The target is an archaeal protein containing an SCP2 domain, and the sequence used here may be just one domain of it.

Target sequence: MNLKNFLITLMSISLSEKSKKYVEKNKISKLFIDIKFFEETCTQIYEPFISIITNNDLKNWEKNEKVSMKNLTLYISDSFLKIFGKLDEYQLEIGGFLKKILILTNVEPIIKNICKTN

The site spans several strands, where the target's Phe38, Ile45 and Phe49 lie among the charged Lys36, Glu40 and Glu47. It extends into loops, including the stretch from Gly96 to Lys99. The binder is a nanobody, numbered sequentially along its chain, with the binding loops CDR1, CDR2 and CDR3.

Starting nanobody: QVQLVESGGGLVQAEGSLRLSCLVSGDDADPYYLGWYRQAPGKQREFVARISSYDRIIYADSVRGRFTISKDNSKKTLYLQMGSLQPEDTAVYYCRLKSDGSYWGQGTQVTVSS

Structure prediction before any mutation:
């Protein structure tokens, strides 16, 4: 077994101190990792987005790629995998503006300019 | 119910500066970004700047380097610091909160004299 290949196949979740407290306080056990698409005139943006899964019916999620730790499972959308691929690590932090939200800090949005460059 | 109120517009000479504010009141579950847009007479509303919930900022090419978007979460306020203003920047400036739908302010007039 190649040690490099073994390390590449390991997927993990990293929570900041703020995100650990948030997850515990709100009793969050399941998250959906997805994307949002935005378009402004000449700019297309594919941005990571995390939502909380509150429905215990796992049939909706059973075909999704998943990453687990003791008390938290991430379900990864097909769209996220297509755009960003599999990550070795999912680094979670607290962000937001009006309300606190979970954000993914180790993935940059993909920004495309779709206007002519002359 | 979300309400956006812009302020800080006015008349300024070319090369001058203004700071726009947008006070956000009410509640929205999952805002994706806050942004500034502007509309000059006879033109379509155009994008100026946005800041996402990930604190990632995008500027229109026409304002990059001259304008700075920022936010203050404790004051529920979005800012646009406008520097090196030119007559072409004359417009009504609108604040936008993008969630599943959009909320818009009523706008604030910025007039840049030559």
């Amino acid at each position: 077994m190649n040690l490099k290949n073994f390390l590449i196949t390991l997927m993990s979740i990293s929570l900041s101190e703020k995100s650990k407290k948030y997850v515990e306080k709100n009793k969050i056990s399941k998250l959906f990792i997805d994307i949002k698409f935005f378009e402004e005139t000449c700019t297309q943006i594919y941005e990571p987005f995390i939502s909380i899964i509150t429905n215990n019916d796992l049939k909706n999620w059973e075909k999704n790629e998943k990453v687990s730790m003791k008390n938290l499972t991430l379900y990864i959308s097909d769209s996220f995998l297509k755009i960003f691929g599999k990550l070795d690590e999912y680094q979670l932090e607290i962000g937001g503006f009006l309300k606190k939200i979970l954000i993914l800090t180790n993935v940059e949005p993909i920004i495309k300019n779709i206007c002519k460059t002359n | 119910q979300v309400q956006l109120v812009e302020s800080g517009g006015g008349l300024v000479q070319a090369e001058g500066s203004l700071r726009l504010s947008c006070l956000v009141s009410g509640d929205d579950a999952d805002p994706y970004y806050l942004g500034w847009y502007r509309q000059a007479p006879g033109k379509q509303r155009e994008f100026v700047a946005r800041i996402s919930s990930y604190d990632r900022i995008i500027y229109a090419d026409s304002v990059r380097g001259r304008f700075t978007i920022s936010k203050d979460n404790s004051k529920k306020t979005l800012y646009l610091q406008m520097g090196s203003l030119q007559p072409e920047d004359t417009a009504v400036y609108y604040c936008r909160l993008k969630s599943d739908g959009s909320y818009w302010g009523q706008g604030t007039q910025v007039t840049v004299s030559s």

All structures here are computer models, and every effect on binding is predicted from them rather than measured. Each variant is compared with the current lead, initially the starting nanobody.

## Positions 34, 53 and 58

What happens if we change the binder's leucine 34 to tryptophan, serine 53 to alanine and isoleucine 58 to asparagine?

Predicted affinity decreases. In CDR1, Trp34 still meets target Phe97, and in CDR2, Ala53 keeps the backbone hydrogen bond to target Gly96. The polar Asn58, however, loses target Ile45, and hydrogen bonds elsewhere disappear. Poorer hydrophobic packing may contribute, and we keep the starting design.

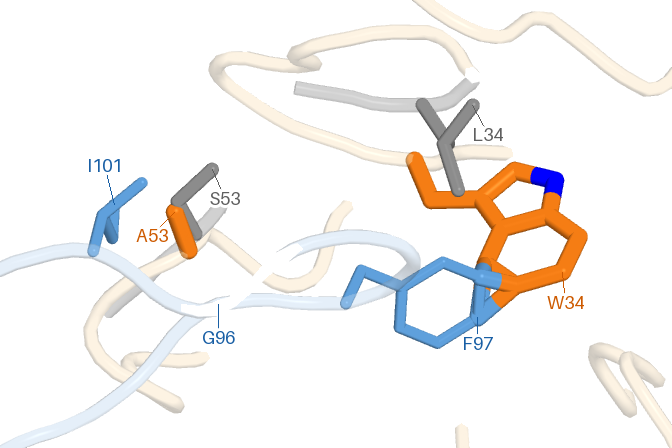
Serine 53 to alanine and leucine 34 to tryptophan, with old side chains gray, new ones orange, and target Gly96, Phe97 and Ile101 blue. Throughout, dashed lines are the polar contacts of just the one model drawn; the text goes by what most predictions agree on, which may be fewer bonds.

## Positions 29 and 98

How about alanine 29 to glutamine in CDR1, with lysine 98 to aspartate in CDR3?

The pair is predicted to weaken binding. Asp98 rests against target Phe38, which the lysine only grazes, but the binder's Tyr32 loses its hydrogen bond to target Lys36, and Tyr33 and Tyr37 lose theirs to target Glu40. New packing apparently does not compensate.

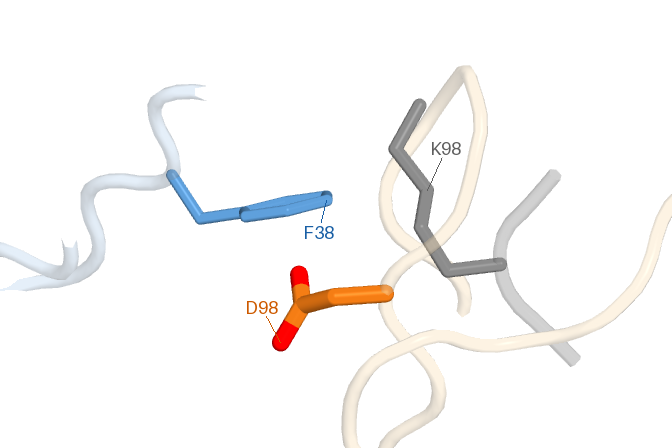
Lysine 98 to aspartate beside target Phe38.

## Aspartates along CDR2

Suppose we change serine 52, tyrosine 54 and arginine 56 all to aspartate. What do you expect?

Predicted affinity decreases sharply, and the variant cannot be placed reliably on the target. In the current lead, Ser52 hydrogen bonds to target Glu47, Tyr54 covers target Pro48, Ile103 and Leu104, and Arg56 forms a salt bridge with target Glu108. Removing the ring while clustering negative charges near glutamates is a plausible cause.

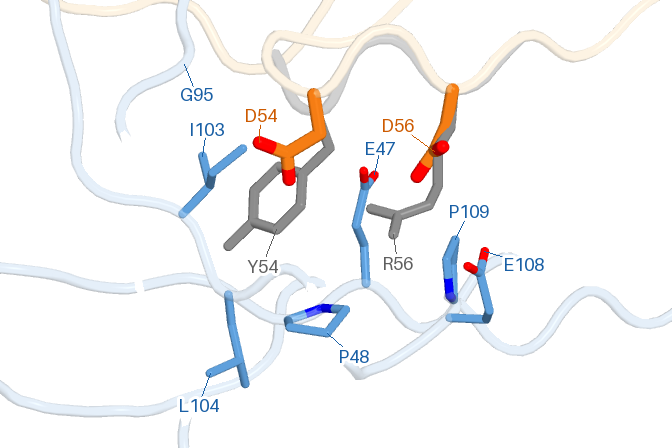
Tyrosine 54 and arginine 56 to aspartate, overlaid on the earlier pose near target Glu47, Pro48, Leu104 and Glu108.

## Positions 27, 52 and 56

What follows from aspartate 27 to glutamine, serine 52 to histidine and arginine 56 to lysine?

Predicted affinity is essentially unchanged, so the current lead stays. The salt bridges from binder Asp27 to target Lys99 and from binder Arg56 to target Glu108 vanish. His52 trades a hydrogen bond with target Glu47 for packing against target Phe38 and Ile45, while Lys56 lies along target Pro109 and Ile111. Gains may offset losses, and neither salt bridge appears indispensable.

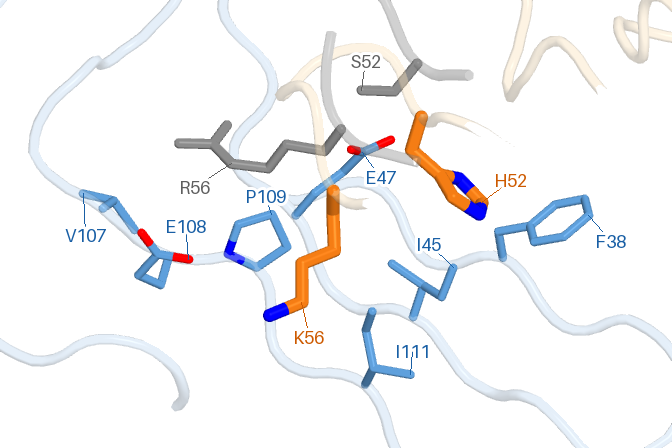
Arginine 56 to lysine and serine 52 to histidine among target Phe38, Ile45, Glu47, Glu108 and Pro109.

## Neighbours in CDR2

What if we change serine 53 to aspartate and tyrosine 54 to aspartate?

This variant is predicted to bind far more weakly, and no dependable model of the complex emerges. In the current lead, Ser53 and Tyr54 hydrogen bond to the target backbone at Gly96 and Pro48, respectively. Aspartate is costly to strip of water, so it probably suits the hydrophobic surroundings of Tyr54 poorly.

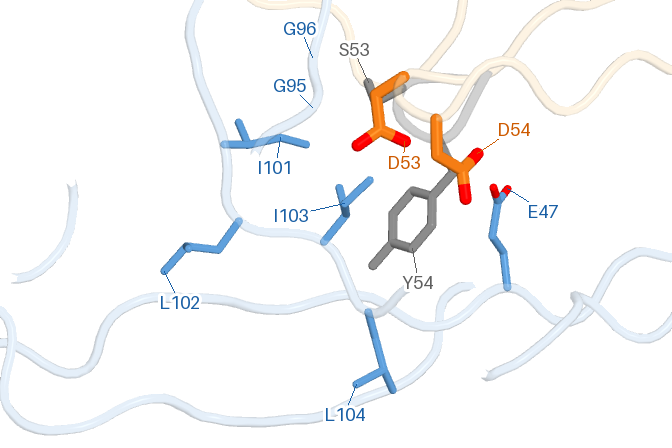
Tyrosine 54 and serine 53 to aspartate, overlaid on the earlier pose near target Glu47, Gly96, Ile103 and Leu104.

## Positions 32 and 34

How does CDR1 respond to tyrosine 32 to isoleucine and leucine 34 to glutamate?

Predicted affinity falls steeply, leaving the binder's position uncertain. The original Tyr32 spans target Lys36, Phe38 and Phe49, and Leu34 touches target Phe97. Isoleucine lacks the broad ring, and glutamate would bring charge to a nonpolar contact. Either could be responsible.

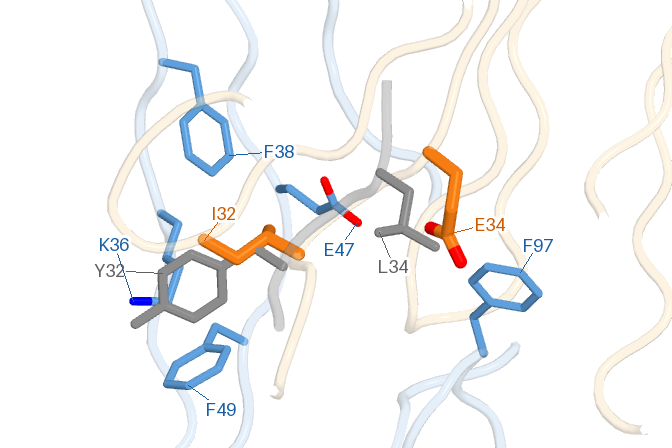
Tyrosine 32 to isoleucine and leucine 34 to glutamate, with target Lys36, Phe38, Phe49 and Phe97.

## Positions 28 and 34

And aspartate 28 to threonine, with leucine 34 to alanine?

These replacements are predicted to weaken binding. Thr28 gains a backbone hydrogen bond to target Lys99, which the aspartate hardly reaches, and Ala34 still contacts target Phe97. The contacts do not explain the decrease, although alanine presumably covers less of that ring.

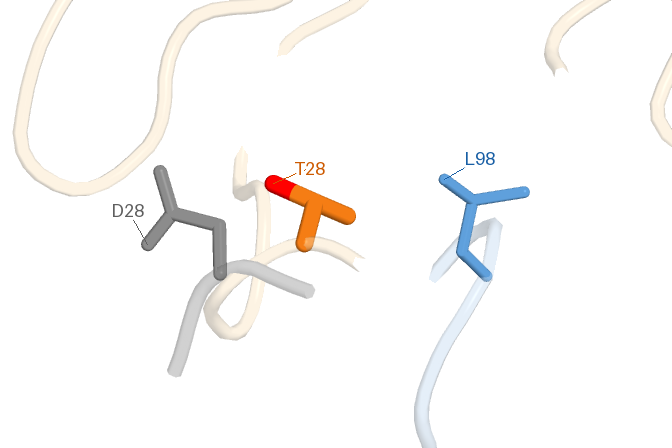
Aspartate 28 to threonine beside target Leu98.

## Positions 33 and 54

What do we get from tyrosine 33 to tryptophan and tyrosine 54 to isoleucine?

We get a large decrease in predicted affinity, with no trustworthy bound arrangement. The current lead's Tyr33 both leans on target Phe38 and hydrogen bonds to target Glu40, much as Tyr54 combines packing with a bond to the target backbone. Both replacements remain hydrophobic, suggesting that shape or the hydroxyl matters at one position or both.

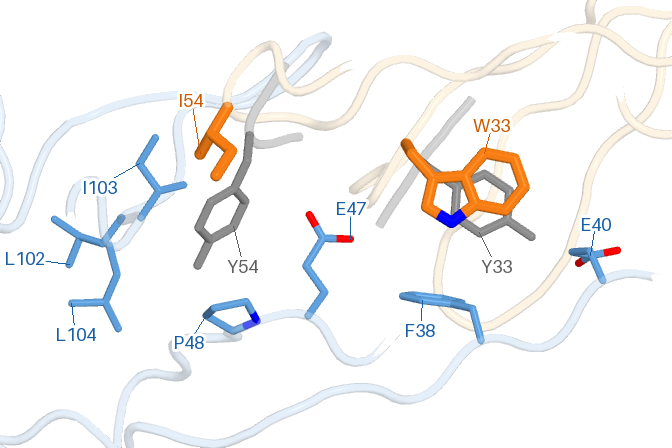
Tyrosine 54 to isoleucine and tyrosine 33 to tryptophan, with target Phe38, Glu40, Pro48 and Leu104.

## Aromatic rings at 34, 50 and 52

Now consider leucine 34 to phenylalanine, arginine 50 to tyrosine and serine 52 to tyrosine. Which way does the prediction move?

Predicted affinity decreases. Phe34 keeps target Phe97, but Tyr50 gives up the arginine's packing with target Ile45 and salt bridge to target Glu47. Tyr52 presses against that glutamate instead of hydrogen bonding to it. The binder shifts, perhaps to accommodate the rings, and its Tyr33 loses the bond to target Glu40.

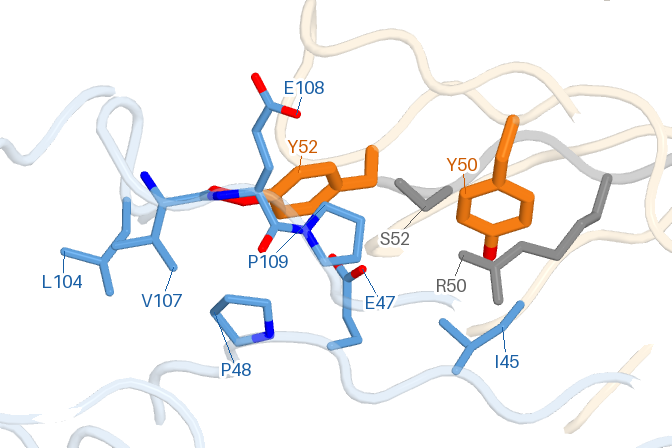
Serine 52 and arginine 50 to tyrosine near target Ile45, Glu47, Pro48 and Pro109.

## The arginines of CDR2

What about arginine 50 to methionine and arginine 56 to glutamate?

This variant is predicted to bind more tightly and becomes the current lead. The salt bridges to target Glu47 and Glu108 are gone. Instead, Met50 reaches target Phe38, and Glu56 lies against target Pro109 and Ile111. Over in CDR1, the unchanged Asp30 now meets target Gly96 and Phe97, hydrogen bonding to the latter's backbone. Exposed salt bridges often contribute little, so these gains may outweigh them, though neither replacement can take the credit alone.

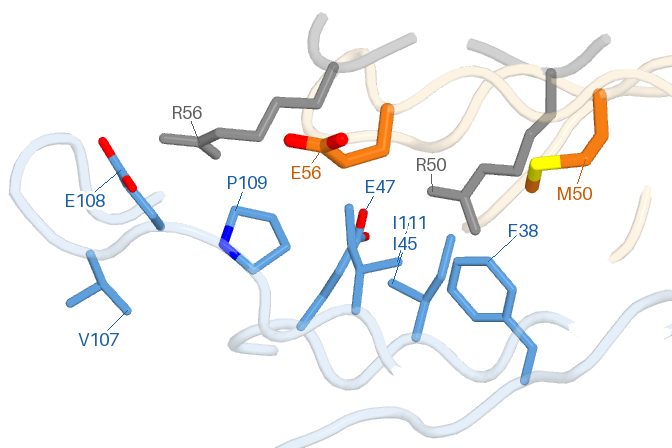
Arginine 56 to glutamate and arginine 50 to methionine among target Phe38, Glu47, Glu108, Pro109 and Ile111.

## Positions 29, 32 and 55

From this lead, where do alanine 29 to glutamine, tyrosine 32 to tryptophan and aspartate 55 to glycine take us?

Predicted affinity increases, and all three are carried forward. Trp32 keeps target Lys36 but loses target Phe38, while binder Ser53 gains a hydrogen bond to that lysine. Position 29 still only brushes the target, and position 55 has no lasting contact before or after. The contacts offer no clear explanation.

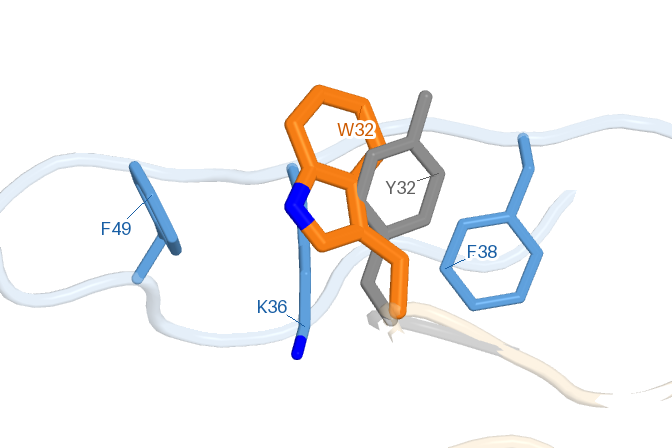
Tyrosine 32 to tryptophan beside target Lys36, Phe38 and Phe49.

## Neighbours in CDR3

What is the effect of changing the binder's leucine 97 to serine and lysine 98 to aspartate?

The pair is predicted to strengthen binding and joins the current lead. Neither new residue contacts the target consistently, and a faint contact with target Leu98 is lost. The benefit may be indirect, since binder Trp32 gains target Phe49 and binder Tyr54 gains a backbone hydrogen bond to target Glu47. Recall that Asp98 also appears in an earlier, less favorable variant, so its context seems to matter.

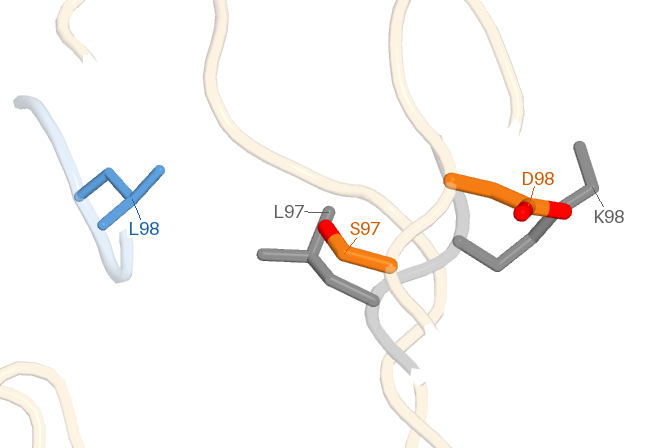
Leucine 97 to serine and lysine 98 to aspartate in the binder, with target Leu98.

## Positions 53 and 58

How do serine 53 to tryptophan and isoleucine 58 to leucine fare?

The variant is predicted to bind more weakly and is set aside. Trp53 reaches target Phe49, Ile101 and Ile103 but loses the backbone hydrogen bond to target Glu47. Leu58 keeps target Thr43 and Ile45 while losing Glu40, and binder Met50 leaves target Phe38. Added hydrophobic contact seems not to repay the disruption nearby.

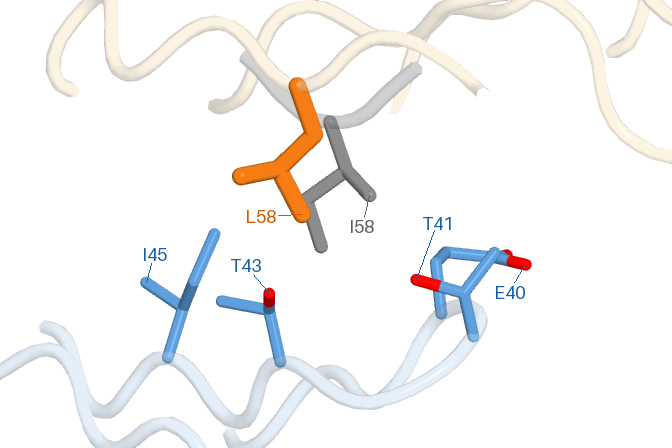
Isoleucine 58 to leucine with target Glu40, Thr41, Thr43 and Ile45.

## Positions 31 and 59

What would you predict for proline 31 to methionine and tyrosine 59 to leucine?

There is a large decrease in predicted affinity. Met31 touches target Phe97 and Leu98 as proline does, and Leu59 loses only a glancing contact with target Thr41. Next to position 31, however, binder Asp30 lets go of target Gly96 and Phe97. Proline's rigidity may hold CDR1 in shape, although this pair does not isolate that effect.

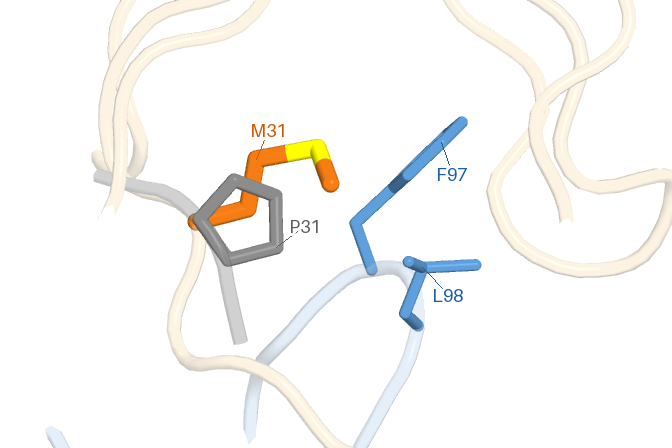
Proline 31 to methionine beside target Phe97 and Leu98.

## Positions 26 and 33

What comes of glycine 26 to leucine and tyrosine 33 to serine?

Together they are predicted to weaken binding greatly. Leu26 makes fuller contact with target Leu98, but Ser33 abandons target Phe38 and Glu40 and bonds to Glu47 instead. The binder moves, and its Asp30 again loses target Gly96 and the bond to Phe97. Tyr33 may help set the nanobody's orientation.

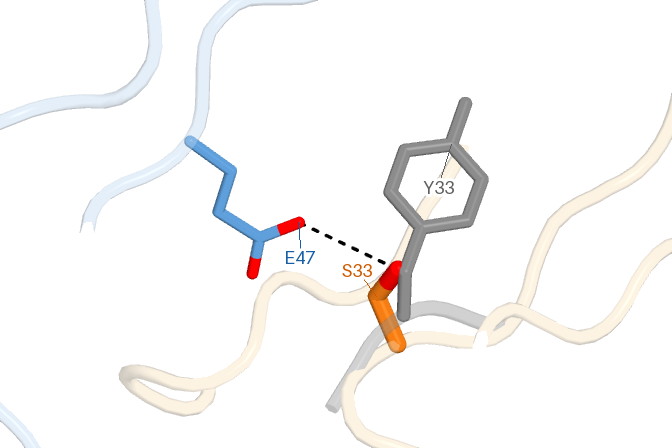
Tyrosine 33 to serine near target Glu47, with the old binder overlaid on the new pose.

## Positions 28 and 32

What happens with aspartate 28 to tryptophan and tryptophan 32 to lysine?

Predicted affinity decreases sharply, and the modelling finds no convincing placement. In the current lead, the backbone of Asp28 bonds to target Lys99, and Trp32 covers target Lys36, Phe38 and Phe49. A lysine at 32 would remove the ring and might repel target Lys36, though the bulk at 28 could also contribute.

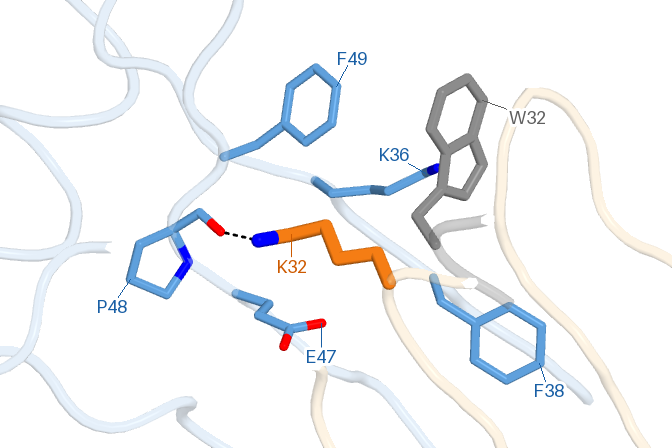
Tryptophan 32 to lysine among target Lys36, Phe38, Glu47 and Phe49.

## What this target wants

The best design combines arginine 50 to methionine, arginine 56 to glutamate, alanine 29 to glutamine, tyrosine 32 to tryptophan, aspartate 55 to glycine, leucine 97 to serine and lysine 98 to aspartate. It is predicted to bind far more tightly than the starting nanobody, and its interface is modelled with confidence.

Final nanobody: QVQLVESGGGLVQAEGSLRLSCLVSGDDQDPWYLGWYRQAPGKQREFVAMISSYGEIIYADSVRGRFTISKDNSKKTLYLQMGSLQPEDTAVYYCRSDSDGSYWGQGTQVTVSS

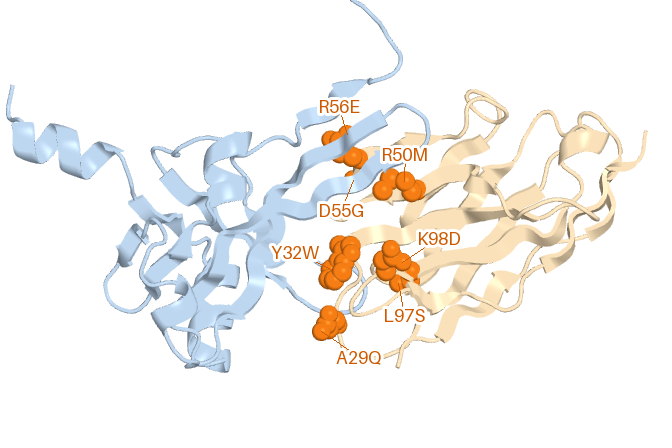
The final complex, with the target pale blue, the binder pale orange and the side chains that differ from the start as orange spheres.

So what do the predictions favor? Because replacements come in groups, the lessons for single positions are inferences. CDR1 and CDR2 carry most of the interface, with aromatic residues over the target's strands. The favored binder has tryptophan or tyrosine at 32 against target Lys36, Phe38 and Phe49, tyrosine at 33 bridging target Phe38 and Glu40, and tyrosine at 54 over target Pro48 and Leu104.

Around target Phe97, the predictions favor the binder's Leu34 and Pro31 for packing and Asp30 for hydrogen bonds to the target backbone. In CDR2, they favor small serines at 52 and 53 beside target Glu47, though histidine is tolerated at 52 in one combination. Binder Met50, Glu56 and Ile58 supply packing, and salt bridges from positions 50 and 56 appear dispensable.

The predictions argue against removing the rings at 32, 33 or 54, clustering aspartates in CDR2, and adding bulk at the expense of existing hydrogen bonds.